Researcher: The surface this nanobody covers, on a bacterial GYD family protein, runs from a helix through a loop and onto a strand. The sequences are these.

Target: MSEFVMLTRLSANAVHLPMALEELEKKIMAQIRSECPRVEWLHSYAILGPYDYMDIFRAPDDADAFKVATIIRSYGYAHTEIWGAKEWQAFKALIRDLSREQ

Starting nanobody: QWQLVESGGGLVQAGGSLRLSCTASGFTVRDNVMGWYRQTAGNEREWVAFIKESGSTEYADSVEGRFTISRDNAKNTVYLQMNSLKPEDTAVYYCAATILGDDAYYWTIYWGQGTPVTVSS

Folding the sequences together gives this model.
């Protein structure tokens, strides 16, 4: 299982949404859950900076990350970026052999 | 409170068939994405098949055409019909459900204790 950080920024045309923002968010999340059954959603944050939301999800590979991004993009109200991520201790364990010498 | 109980595993010859069953309690199979995973010793669990709330199904490439997932909503039960079994299908099979937490912004995969399947050549 790989971890992904998803950063989302609402577009300017979100002011013209035909439904409340919370209702749209629930619809999108339900579609991700239904269409990407290998994904686990672990954390959701509102954040300060150039993005509005940060989410942490887990999936077996990047195919699921592409599906998640495509679903969100299909609604046309948000820009999203998805970054591969690894927890710090897991990352150190992964690269430990690279620094080993005979 | 949530429970998934698998049954129907066993020993079968290559080319044979088995039907696995999974009965859920504490939630409704109709309202959730249900599926099957399998695991061999020393490896991560691998997805096998899903049935969505709509009734639509998906299969891993390695089992498509040989396995069929279905459900009986009245019995709150999901099935995996496994045909044309191969020794490579030997694994512990887990029923799985994607269970929502307290809100729409958290969910994980929950599975039962598993039912072992051995396919001998």
């Amino acid at each position: 299982m790989s971890e992904f950080v998803m950063l989302t920024r609402l577009s300017a045309n979100a002011v013209h949404l035909p439904m409340a923002l919370e209702e749209l968010e629930k619809k999108i999340m339900a579609q991700i859950r239904s269409e990407c059954p290998r994904v686990e959603w672990l954390h959701s944050y509102a954040i300060l900076g150039p993005y509005d939301y940060m989410d942490i999800f887990r999936a077996p590979d990047d195919a699921d990350a592409f599906k998640v991004a495509t679903i969100i993009r299909s609604y046309g109200y948000a820009h999203t970026e998805i970054w591969g991520a690894k927890e710090w201790q897991a990352f150190k364990a992964l690269i430990r052999d690279l620094s080993r010498e005979q | 409170q949530w429970q998934l109980v698998e049954s129907g595993g066993g020993l079968v010859q290559a080319g044979g068939s088995l039907r696995l069953s999974c009965t859920a309690s504490g939630f409704t199979v109709r309202d959730n994405v249900m599926g099957w995973y399998r695991q061999t010793a020393g490896n991560e669990r691998e997805w096998v098949a899903f049935i969505k709330e709509s009734g639509s199904t998906e299969y891993a490439d390695s089992v498509e055409g040989r396995f069929t997932i279905s459900r009986d909503n009245a019995k709150n039960t999901v099935y995996l019909q496994m045909n044309s079994l191969k020794p490579e299908d030997t694994a512990v099979y887990y029923c799985a459900a994607t269970i929502l937490g307290d809100d729409a912004y958290y969910w994980t995969i929950y599975w039962g204790q598993g039912t072992p399947v051995t396919v001998s050549s």

Modeller: Every structure and binding effect we discuss is computed, not measured. Numbering is sequential along each chain, with no antibody scheme.

Researcher: The binder's Ile109, in CDR3, rests against target Arg38 and Glu40, with a backbone hydrogen bond to the latter. Is Ile109 to Asp something I'd regret ordering?

Modeller: Probably; predicted binding gets far worse. The variant has no reliable placement on the target. Aspartate likely gives up nonpolar contact while bringing a negative charge near Glu40.

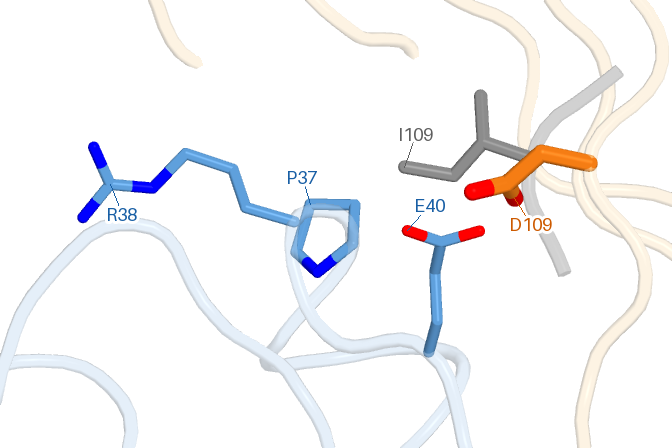
Ile109 to Asp is overlaid on the earlier pose, with the old side chain gray, the new one orange, and target Pro37, Arg38 and Glu40 blue. These views use one predicted model apiece and draw its polar contacts as dashes; some don't hold up in repeat predictions, and the text doesn't count them.

Researcher: In CDR1, Asn32 hydrogen-bonds to target Arg33. Would Asn32 to Gln strengthen the grip?

Modeller: No, the predicted grip weakens greatly, and the binding geometry becomes uncertain. The longer amide may fit poorly in this design, but there are no dependable contacts to explain it.

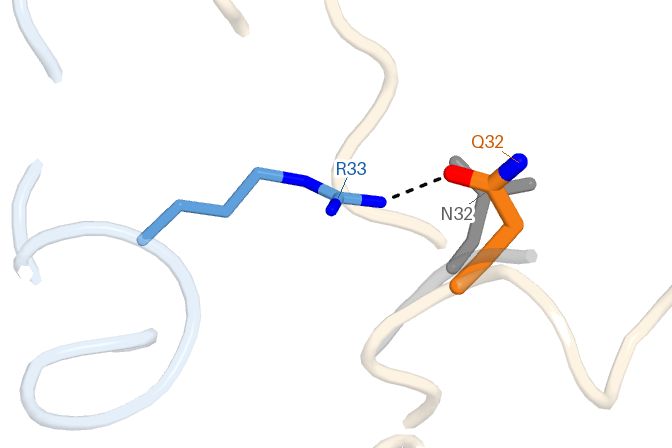
Asn32 to Gln is shown with target Arg33.

Researcher: Trp107 in CDR3 lies against target Met29, Ile32, Arg33 and Trp41, and hydrogen-bonds to the backbones of Val39 and Trp41. Is the Trp107 to Tyr variant a poorer binder than the working design?

Modeller: Yes, a far poorer one in the prediction, with no convincing bound arrangement. The smaller ring probably fills less of the space between helix and strand.

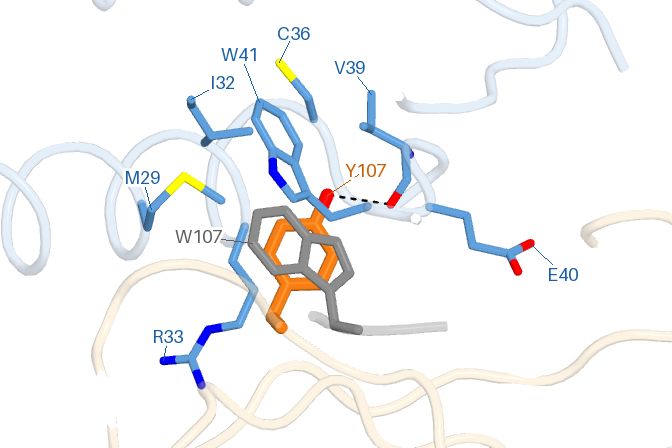
Trp107 to Tyr is shown among target Met29, Ile32, Arg33, Val39 and Trp41.

Researcher: Next door, the binder's Thr108 only grazes target Glu40 and Leu42. Would I regret ordering Thr108 to Arg?

Modeller: No, it improves predicted binding and joins the working design. Arginine lies against both Glu40 and Leu42. Its reach seems to supply contact that threonine cannot, outweighing the nearby positive charge of target Arg58. No salt bridge to Glu40 appears.

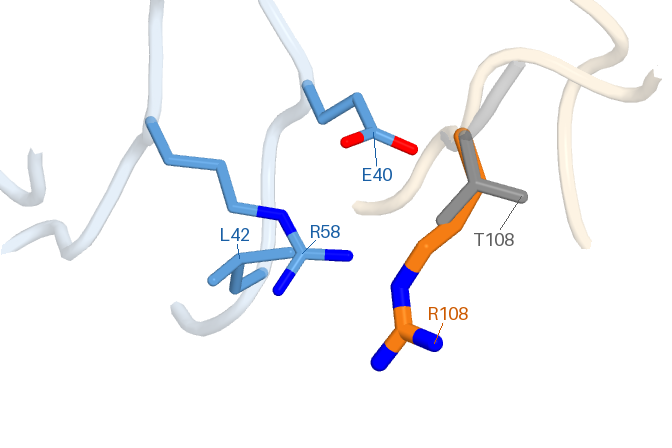
Thr108 to Arg is shown with target Glu40, Leu42 and Arg58.

Researcher: Would Ile109 to Val, at the binder position against target Arg38 and Glu40, tighten the hold?

Modeller: No, the computed hold is much weaker, and the complex is poorly defined. Since both valine and aspartate fare badly, isoleucine's size and shape probably matter, beyond simply being uncharged.

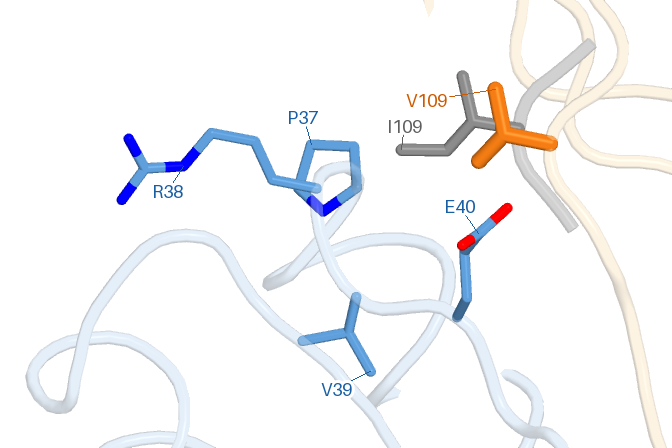
Ile109 to Val is shown beside target Pro37, Arg38, Val39 and Glu40.

Researcher: The binder's Val33, in CDR1, touches target Ser34. Does the Val33 to Glu variant bind more poorly than the working design?

Modeller: Yes, far more poorly, by prediction. No trustworthy pose emerges. Burying a carboxylate against the end of the helix could be costly.

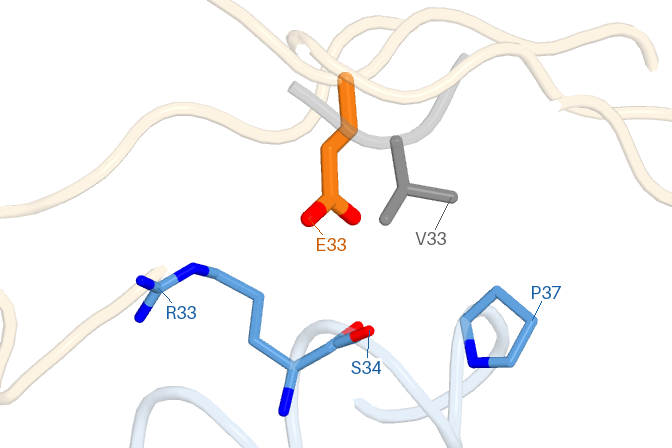
Val33 to Glu is shown near target Arg33, Ser34 and Pro37.

Researcher: At that same contact with target Ser34, is Val33 to Trp an order I'd regret?

Modeller: Probably; expected binding drops steeply, again without a settled pose. Glutamate and tryptophan differ chemically but are both larger than valine, which suggests that room is limited here.

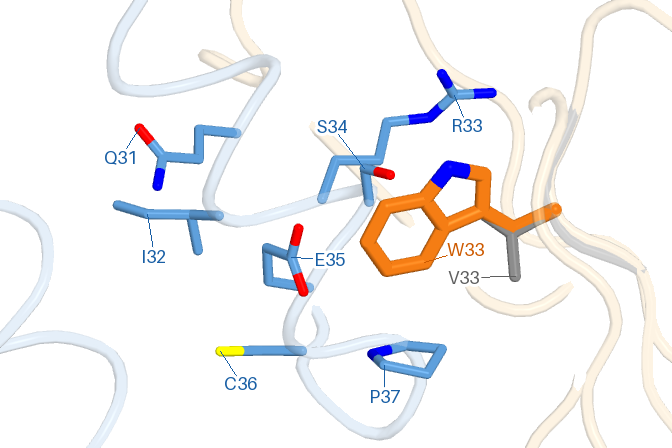
Val33 to Trp is overlaid on the earlier pose, beside target residues Gln31 through Pro37.

Researcher: Thr98 in CDR3 sits against target Arg33 and hydrogen-bonds to it through the backbone. Would Thr98 to Leu strengthen the grip?

Modeller: Yes, it strengthens predicted binding, and the working design now carries Leu98 with Arg108. Leucine keeps the Arg33 interactions and reaches target Pro37, whose nonpolar ring plausibly suits it.

Other contacts shift too. Binder Val33 meets target Arg33, binder Glu44 forms a salt bridge with target Arg58, and binder Lys52 hydrogen-bonds to the backbone of target Ser34. Meanwhile, binder Leu100 leaves target Arg33, and binder Tyr105 and Trp107 lose their hydrogen bonds to target Glu25 and Val39, respectively. The gain may partly reflect this resettling.

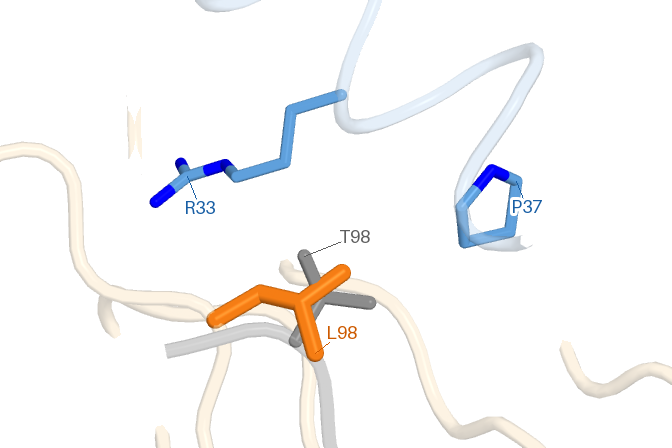
Thr98 to Leu is shown with target Arg33 and Pro37.

Researcher: Leu100 in CDR3 now leans on Lys26, Met29 and Ala30 of the target helix. Is the Leu100 to Ile variant a poorer binder than the working design?

Modeller: Yes, it is predicted to be much poorer, and it cannot be placed with confidence. Isoleucine is the same size but branches closer to the backbone, so shape is the likely problem.

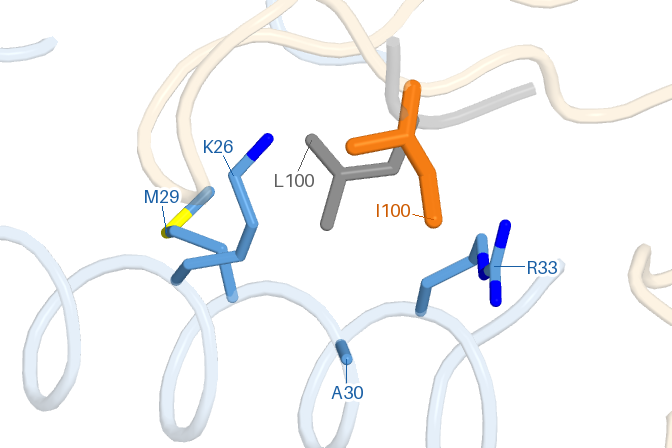
Leu100 to Ile is overlaid on the earlier pose, with target Lys26, Met29, Ala30 and Arg33.

Researcher: The binder's Trp107 now nestles among target Met29, Ile32, Arg33, Val39 and Trp41. Would I regret ordering Trp107 to Ile?

Modeller: Probably; modelled binding gets far worse, leaving no dependable pose. Hydrophobicity alone seems insufficient where a broad, flat ring spans helix and strand.

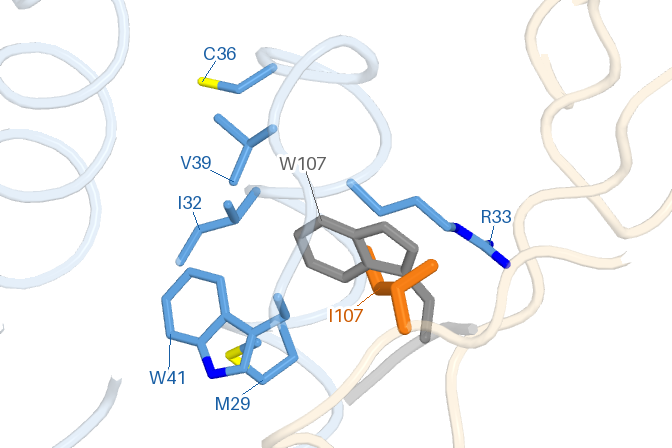
Trp107 to Ile is overlaid on the earlier pose, among target Met29, Ile32, Arg33, Val39 and Trp41.

Researcher: Tyr105 in CDR3 contacts target Glu25, Met29 and Ser44. Would Tyr105 to Arg make the grip firmer?

Modeller: Yes, predicted binding is stronger, so Arg105 enters the working design. It forms a salt bridge with Glu25 and lies against target Ser44 and Tyr53, while binder Tyr106 picks up the contact with Met29. Pairing a long, positive side chain with that glutamate probably drives the gain.

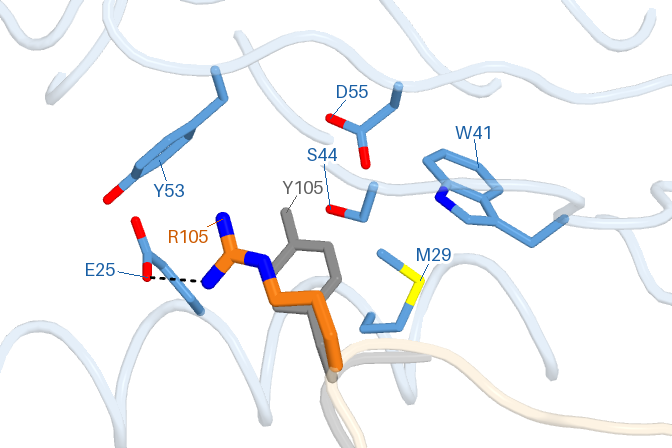
Tyr105 to Arg is shown with target Glu25, Met29, Ser44 and Tyr53.

Researcher: Gly101 in CDR3 hydrogen-bonds through its backbone to target Lys26. Is the Gly101 to Tyr variant a weaker binder than the working design?

Modeller: Yes, it is computed to be weaker. The hydrogen bond survives, so the contacts don't explain the loss. The loop may need glycine's flexibility.

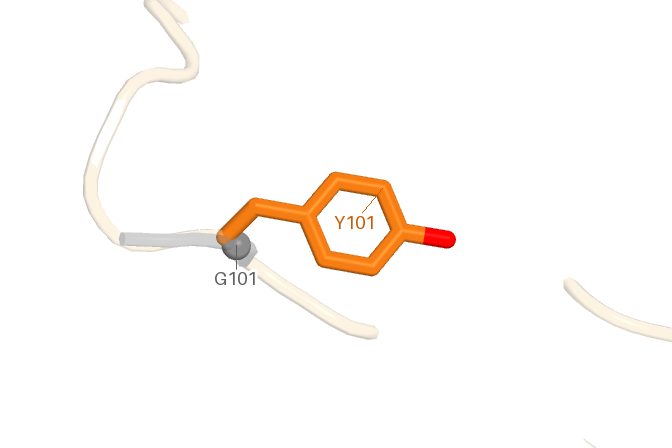
Gly101 to Tyr is shown with no target residue close enough to be drawn.

Researcher: The binder's Arg105 pairs with target Glu25 and touches Ser44 and Tyr53. Is Arg105 to Leu a mutation I'd regret?

Modeller: Probably; predicted binding gets worse. Leucine retains only the Ser44 contact, and binder Tyr106 loses target Met29. That supports the idea that charge and reach both count here.

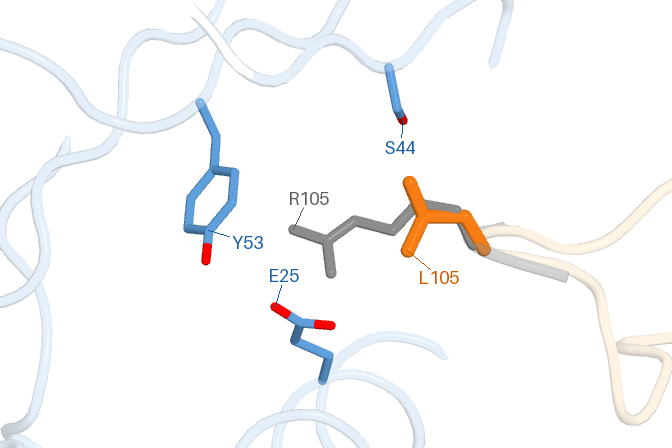
Arg105 to Leu is shown beside target Glu25, Ser44 and Tyr53.

Researcher: With binder Trp107 still against target Met29, Ile32, Arg33, Val39 and Trp41, would Trp107 to Tyr strengthen the present working design's grip?

Modeller: No, it weakens the predicted grip, though the drop is smaller than before. Tyrosine stays against Met29, Ile32, Arg33 and Trp41, and hydrogen-bonds to Trp41 and the backbones of target Cys36 and Val39. Those bonds apparently cannot make up for tryptophan's larger surface.

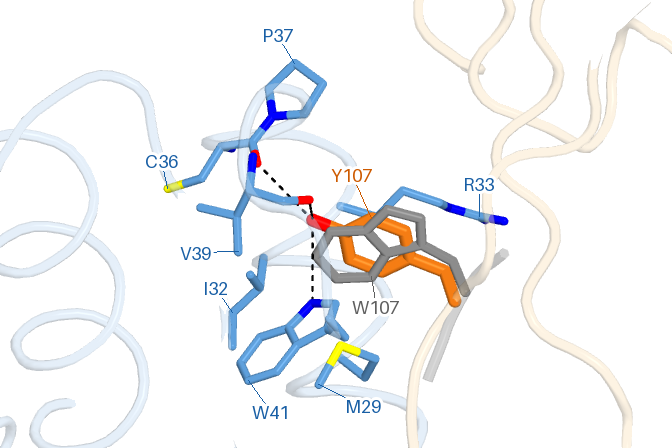
Trp107 to Tyr is shown with target Met29, Ile32, Arg33, Cys36, Val39 and Trp41.

Researcher: In that same pocket, is the Trp107 to Glu variant a poorer binder than the working design?

Modeller: Yes, far poorer as modelled, with no credible docking. Glutamate likely suffers both from lacking the ring and from carrying a charge into largely nonpolar surroundings.

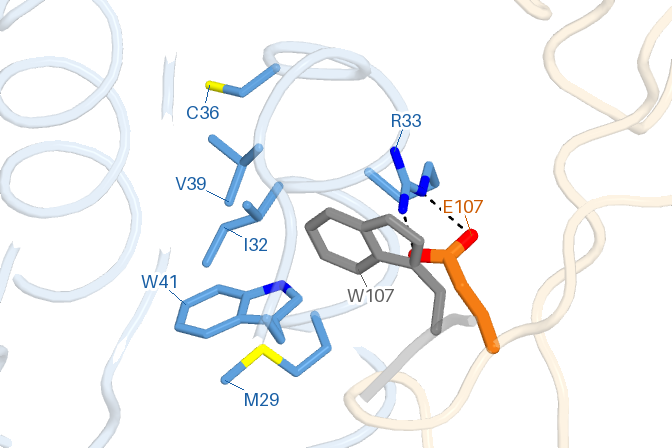
Trp107 to Glu is shown among target Met29, Ile32, Arg33, Val39 and Trp41.

Researcher: The binder's Asn32 still hydrogen-bonds to target Arg33. Would I regret ordering Asn32 to Gln in this working design?

Modeller: Not really; predicted binding is about unchanged, and the working design keeps Asn32. Glutamine preserves the bond to Arg33, though binder Glu53 loses its hydrogen bond to target Ser34. The same mutation is very damaging in the starting design, so the improved interface may be better able to absorb it.

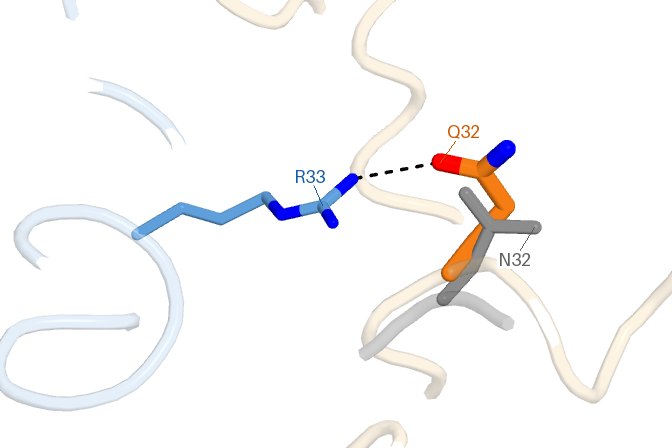
Asn32 to Gln is shown next to target Arg33.

Researcher: Which design comes out best overall?

Modeller: The one combining Thr98 to Leu, Tyr105 to Arg and Thr108 to Arg. It is predicted to bind far better than the start, with a confidently modelled interface.

Its sequence is: QWQLVESGGGLVQAGGSLRLSCTASGFTVRDNVMGWYRQTAGNEREWVAFIKESGSTEYADSVEGRFTISRDNAKNTVYLQMNSLKPEDTAVYYCAALILGDDARYWRIYWGQGTPVTVSS

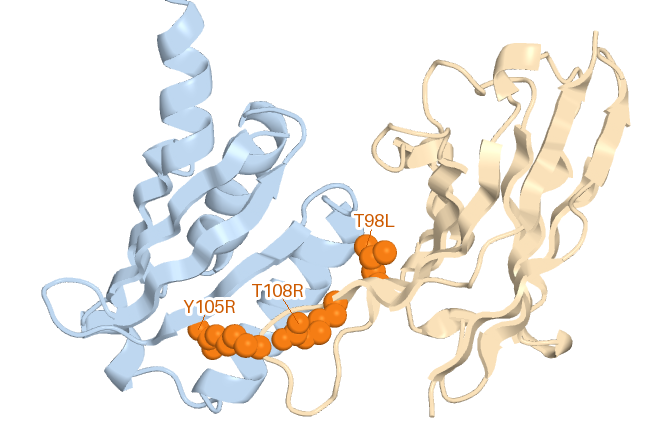
The whole final complex shows the target in pale blue and the binder in pale orange, with Leu98, Arg105 and Arg108 as orange spheres.

Researcher: So what does this target want from a binder?

Modeller: The predictions favor an interface carried mainly by CDR3. They prefer tryptophan at binder position 107, between the target's helix and strand, and closely fitted nonpolar side chains around it: Leu98 against target Arg33 and Pro37, Leu100 along the helix, and isoleucine at 109. They also favor arginine at 105 to pair with target Glu25, and at 108, where it reaches target Glu40 and Leu42 when introduced, although those contacts are not evident in the final complex.

Elsewhere on the binder, they favor keeping Val33 compact, retaining Gly101, and holding an amide at 32 for target Arg33, with asparagine the safer choice. They argue against acidic replacements at binder positions 33, 107 and 109, against bulky rings at 33 and 101, and against assuming that a conservative mutation is harmless, since even Leu100 to Ile and Ile109 to Val carry large predicted costs.